The target is a branched-chain amino acid ABC transporter from Neisseriaceae.

Target sequence: MAEDKQNAAYENALRQLDELIAHLRSSGEVSCAVAEQEDLMLIRLADLKIDLRPNDEKAIADIDRFYRRHLGDGK

Starting nanobody, numbered sequentially rather than by an antibody scheme: EVQLVESGGGLVQPGRSLTLSCAASGFTISNNTVGWYRQAPGKQRELVAAIGRGRTTYADSVKGRFTISRDNAKNSIYLQMNSLRPEDTALYYCAALDLGDDMEMYWGQGTQVTVSS

The predicted pose of the binder on its target:
Amino acid sequence: MAEDKQNAAYENALRQLDELIAHLRSSGEVSCAVAEQEDLMLIRLADLKIDLRPNDEKAIADIDRFYRRHLGDGK
Amino acid sequence: EVQLVESGGGLVQPGRSLTLSCAASGFTISNNTVGWYRQAPGKQRELVAAIGRGRTTYADSVKGRFTISRDNAKNSIYLQMNSLRPEDTALYYCAALDLGDDMEMYWGQGTQVTVSS
């Protein structure tokens, strides 16, 4: 039961990471300063996608919070 | 307060080596993605190298010549620059991104690297 709920949150976080990465790669209209953030951001998100574990509760919550801020309303 | 302090820049001849250092305080580098950027006069700032949990990324122009590394005990990152070329002349910045801190990008003051005969 707890493992199933944790795995569901984990799988959702992996999907959120995929959407964030795709969004950042497709935006194309970023300024120089935004582009610098997006470069290191893409590397961070790609690392999380590879290294995230189901018990990384803080990281999963951080991903969800960031996702909602950037993509949460169908943007 | 997050601080990044670069050191190790200087004037060197082409073909020589330098090691840049970046000491971090106010956050733990092993839990974050950190990297080196550079900006040459009249050009946009560009990513040179980045390191996450255990993976590294390099700009194509420096692959095989530059190596980024991390020392968790010293909370520091390094950039080993070998076979330096005049085109590597730039102001080099240490940078960090903390996902959990509202995506704050933190920058050092920069250290100048000049490669000239």

Every structure and outcome here comes from computation, and none from measurement.

What happens when the binder changes from M to A at position 103, in CDR3?

The mutant outperforms the starting design in silico and becomes the running best. M103 rests against the target's M41 and F66, while alanine keeps F66 and adds a backbone hydrogen bond to target Q37. Binder L99 takes over the contact with M41, and binder R53 and D102 gain polar links to target D56 and H70. A smaller residue may let the loop settle more closely.

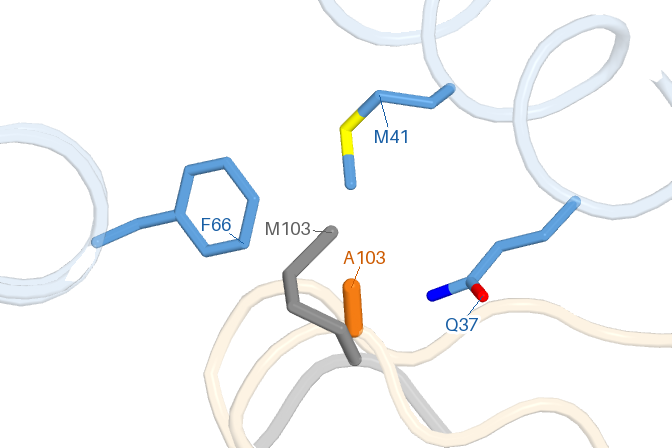
M to A at position 103, with the old side chain gray, the new one orange and target Q37, M41 and F66 blue. In every panel, a dashed line is a polar contact in that particular model; some don't hold up in repeat predictions, and the text doesn't count them.

How does A to Q at position 50, in CDR2, fare?

It underperforms in silico by a wide margin and is dropped. A50 lies against the target's I43, where a longer, polar side chain may not fit. That is only an inference, since the mutant cannot be placed reliably on the target.

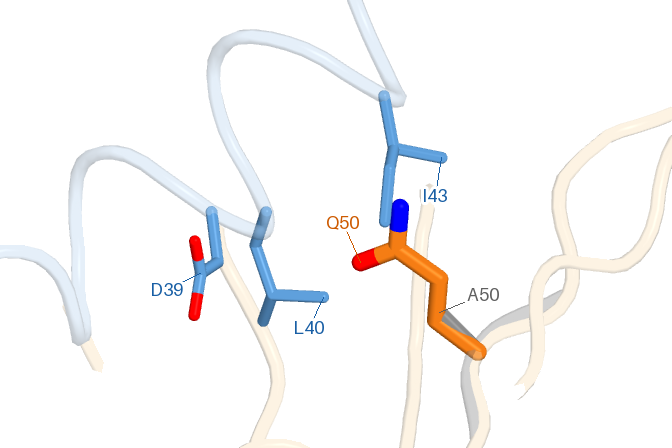
A to Q at position 50, overlaid on the earlier design's pose beside target D39, L40 and I43.

What about G to K at position 52, in CDR2, with L to Y at position 97, in CDR3?

Predicted binding is far weaker, so neither change is kept. G52 only grazes the target's D47, whereas L97 nestles among target L40, M41 and R44. Both replacements add bulk and could crowd the interface, but the mutant has no trustworthy pose to show which matters.

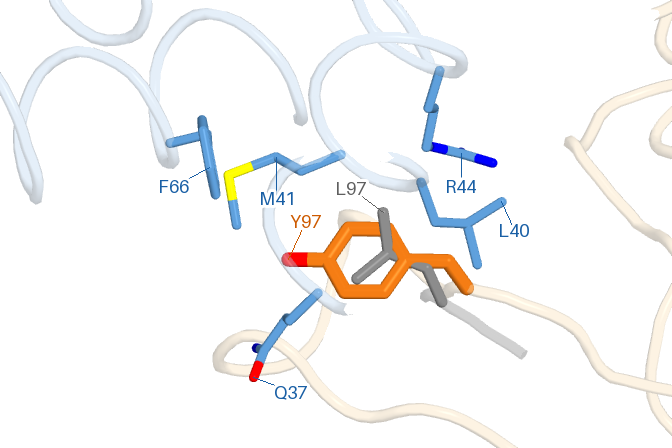
L to Y at position 97, with target Q37, L40, M41, R44 and F66.

What follows from G to D at position 100 and D to T at position 102, both in CDR3?

The pair underperforms in silico and is set aside. G100 hardly meets the target; aspartate forms a salt bridge with target K58 but also sits near the negative D62. Threonine gives up D102's salt bridge to target R69 and hydrogen bond to H70. Repulsion, the lost bonds or both could outweigh the new bridge.

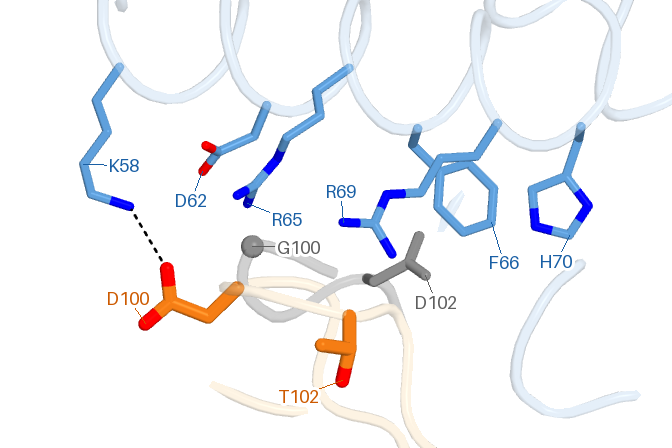
G to D at position 100 and D to T at position 102, with target K58, D62, R65, F66, R69 and H70.

And if D to T at position 102 comes with M to A at position 105, also in CDR3?

This mutant is predicted to bind more tightly, and both changes join the running best. T102 again loses the bonds to target R69 and H70. Where M105 leans on target L40, alanine meets target V34 and Q37. Nearby, binder A96 gains a backbone hydrogen bond to that Q37, and binder L97 reaches target V34. The base of the loop may sit closer, although this pair alone cannot assign the credit.

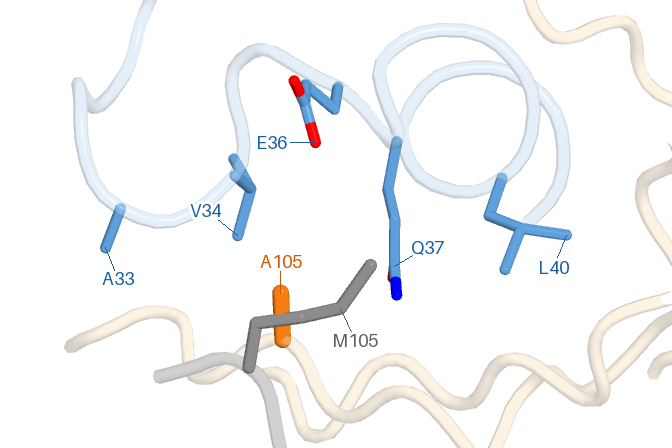
M to A at position 105, with target A33, V34, E36, Q37 and L40.

What do R to I at position 55, in CDR2, and A to L at position 103 do together?

They weaken predicted binding, and the running best stands. R55 forms salt bridges with the target's D47 and D51 while lying against I50. Isoleucine touches A46, D47 and I50 and makes a backbone hydrogen bond, but has no charge to offer. L103 adds target M41, while binder A96 loses its bond to Q37. Either change could be responsible.

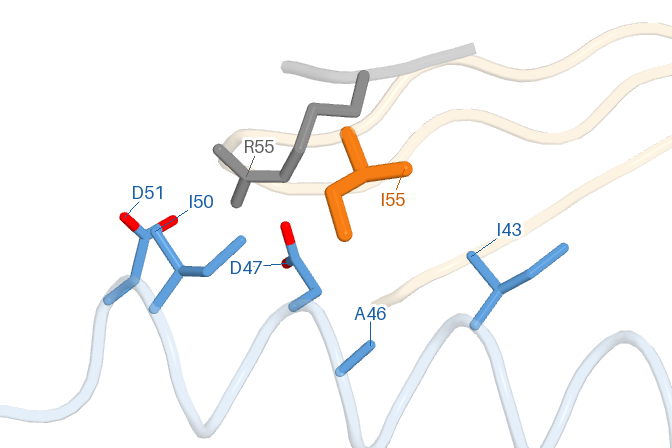
R to I at position 55, with target I43, A46, D47, I50 and D51.

How does T to F at position 57, in CDR2, compare?

It underperforms the running best in silico, so threonine stays. Both side chains touch the target's I43, and the ring finds no further partner. Small shifts appear elsewhere, including binder A105 leaving target V34, but the contacts do not clearly explain the result.

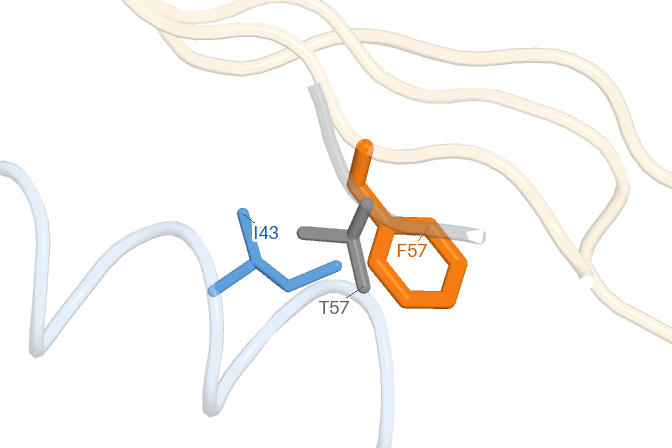
T to F at position 57, with target I43.

What comes of R to K at position 55 with D to Y at position 101, in CDR3?

The mutant is predicted to bind much more weakly and is discarded. Lysine keeps the positive charge but loses the salt bridges to target D47 and D51, perhaps because it lacks arginine's reach and broad tip. D101, although near the target's negative D62, makes a salt bridge with target R65 and a backbone hydrogen bond to R69; tyrosine merely rests against R65. Charge pairing disappears at both sites, so their costs cannot be separated.

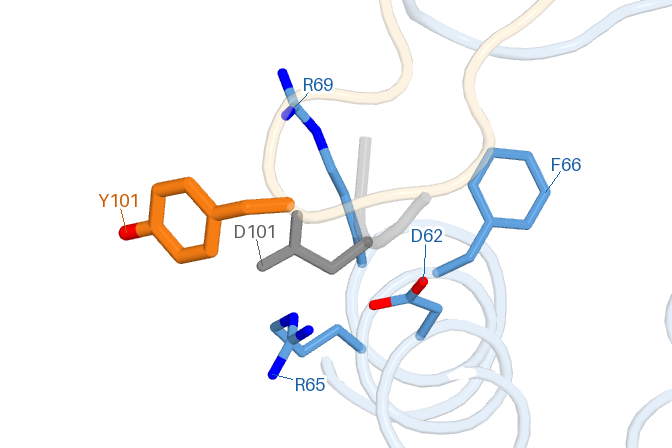
D to Y at position 101, with target D62, R65, F66 and R69.

What does R to Y at position 55 do on its own?

It underperforms heavily in silico, and arginine remains. Tyrosine lies against the target's I43, abandoning I50 and the salt bridges to D47 and D51. This single change shows that the position matters. Together with the isoleucine and lysine mutants, it suggests that this acidic patch favors a side chain able to engage both carboxylates.

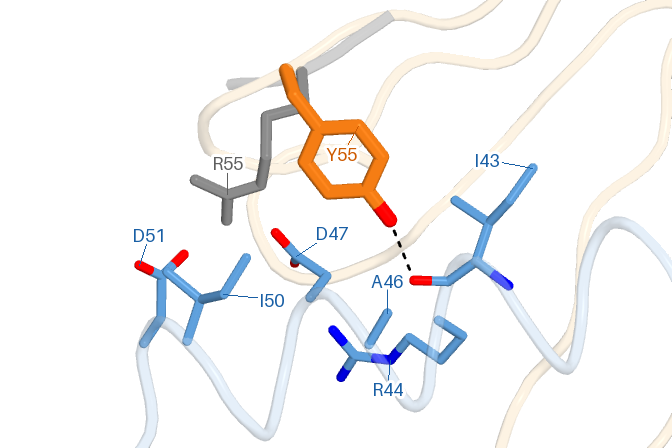
R to Y at position 55, with target I43, R44, A46, D47, I50 and D51.

How about V to L at binder position 34, in CDR1, with L to F at position 99, in CDR3?

Tighter binding is predicted, making this the running best. Binder residue 34 only brushes target L40 in either form. L99 contacts the target's M41, R44 and F66, and phenylalanine keeps these while extending to L45 and L48. The ring plausibly fills this largely hydrophobic patch more fully, though its effect is not isolated. In the framework, binder Y37 also gains a hydrogen bond to target D39.

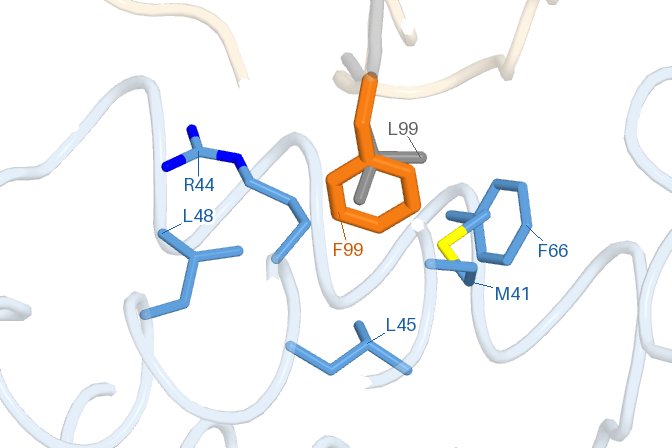
L to F at position 99, with target M41, R44, L45, L48 and F66.

Where do A to K at position 50 and R to F at position 53, both in CDR2, lead?

Predicted binding falls steeply, and neither is retained. In the running best, A50 just skims target L40 and I43, and R53 does the same at D47 and D51. The mutant's placement is too uncertain to interpret. As with glutamine, position 50 may lack room for a long side chain, but losing a positive charge near the acidic patch could also contribute.

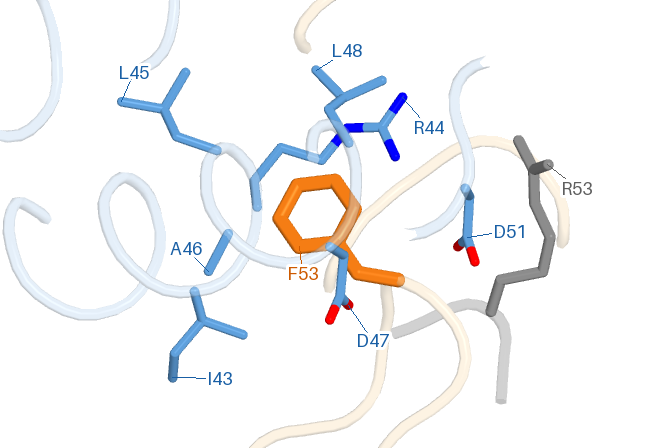
R to F at position 53, overlaid on the earlier design's pose with target I43, R44, L45, A46, D47, L48 and D51.

What is the effect of A to M at position 105 alone?

The mutant underperforms in silico, so alanine is kept. Methionine still touches target Q37 but trades target V34 for L40, and binder Y37 moves its hydrogen bond from target D39 to the backbone of E36. This isolates a preference for alanine over methionine, possibly because extra bulk alters how the neighboring framework sits.

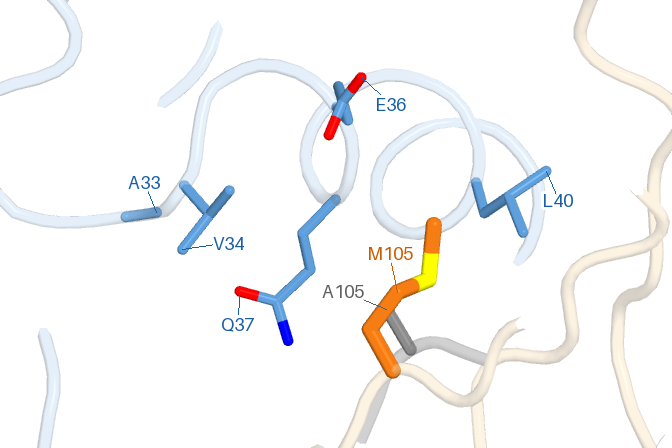
A to M at position 105, with target A33, V34, E36, Q37 and L40.

How does the design respond to T to K at position 57?

Predicted binding is essentially unchanged, and the running best keeps threonine. Lysine preserves the contact with target I43 and adds a salt bridge to D39, while binder R53 gains one to target D51. However, binder Y37 loses its hold on D39, so the gains and losses may cancel.

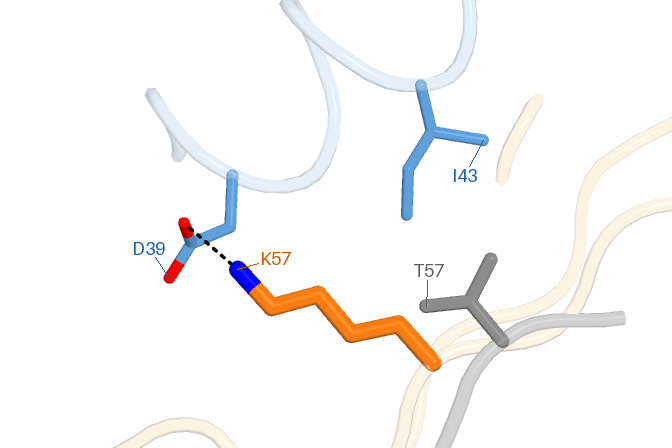
T to K at position 57, with target D39 and I43.

What if D to E at position 101 accompanies A to M at position 105?

The combination underperforms greatly in silico and goes no further. Glutamate carries the same charge as aspartate, yet loses the salt bridge to target R65 and the backbone hydrogen bond to R69. M105 again swaps target V34 for L40, and binder Y37 and A96 lose their bonds to target D39 and Q37. The drop exceeds that for methionine alone, suggesting that length matters at position 101.

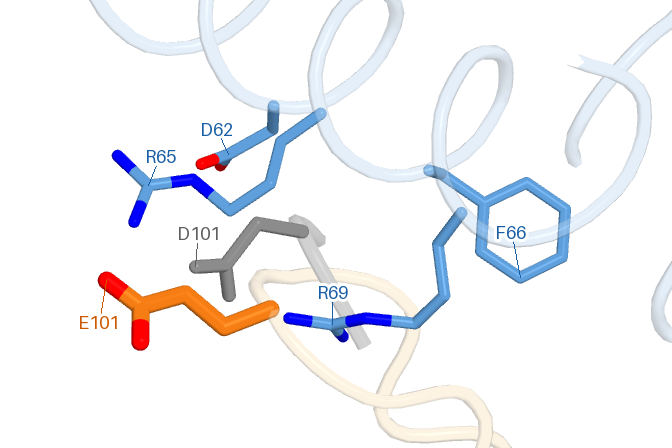
D to E at position 101, with target D62, R65, F66 and R69.

How do F to L at position 99 and T to Q at position 102 turn out?

The mutant is predicted to bind more weakly and is not adopted. Leucine holds on to target M41 and F66 but gives up R44, L45 and L48. Residue 102 scarcely reaches target R69 in either form. Reduced packing at position 99 is the likelier cause, although glutamine may play a part.

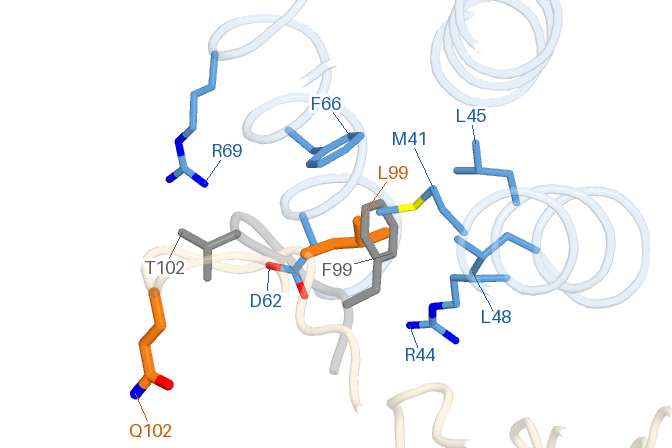
F to L at position 99 and T to Q at position 102, with target M41, R44, L45, L48, D62, F66 and R69.

What results from L to V at position 97 with F to R at position 99?

Much weaker binding is predicted, leaving the running best in place. The shorter valine retains target L40 and M41 but loses target V34 and R44. Arginine exchanges the ring's hydrophobic contacts for a backbone hydrogen bond to target R44 and a salt bridge to D62, close to the positive K58. These polar links seem a poor substitute for the packing lost at both positions.

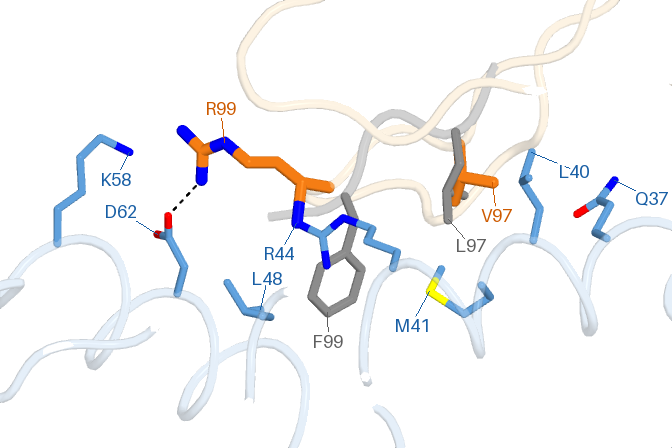
F to R at position 99 and L to V at position 97, with target Q37, L40, M41, R44, L48, K58 and D62.

Which design is best overall?

It carries V to L at position 34, L to F at position 99, D to T at position 102, and M to A at positions 103 and 105. It far outperforms the starting design in silico, with moderate confidence in its predicted interface.

Its sequence: EVQLVESGGGLVQPGRSLTLSCAASGFTISNNTLGWYRQAPGKQRELVAAIGRGRTTYADSVKGRFTISRDNAKNSIYLQMNSLRPEDTALYYCAALDFGDTAEAYWGQGTQVTVSS

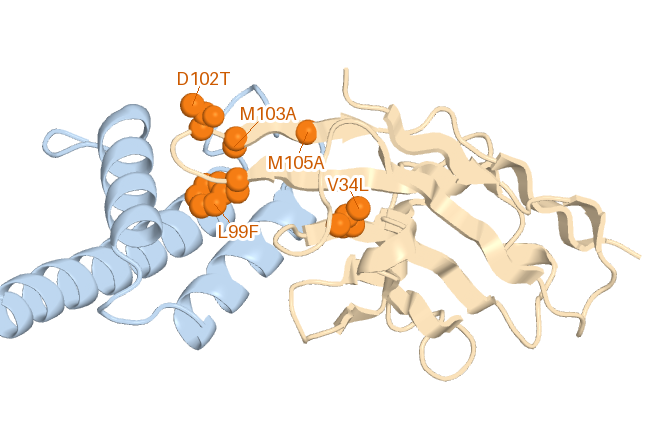
The whole final complex, with the target pale blue, the binder pale orange and side chains that differ from the start as orange spheres.

What does this target want from a binder?

The predictions favor a hydrophobic center in CDR3, with binder L97 against target V34, L40, M41 and R44, and the aromatic F99 reaching target L45, L48 and F66. Around it they favor well-fitted charges: arginine at binder position 55 for target D47 and D51, and aspartate at 101 for target R65. Alanine is preferred at 103 and 105, where the loop passes target F66 and Q37, and threonine suffices at 57. Binder framework residues Y37, R45, L47 and W107 complete the interface along target E36, Q37, D39 and L40.

The predictions disfavor glutamine at binder position 50, tyrosine at 55, phenylalanine at 57 and methionine at 103 or 105. With less certainty, because the changes come in pairs, they also argue against resizing L97, putting a charge at 99, and treating lysine at 55 or glutamate at 101 as equivalent replacements just because the charge matches.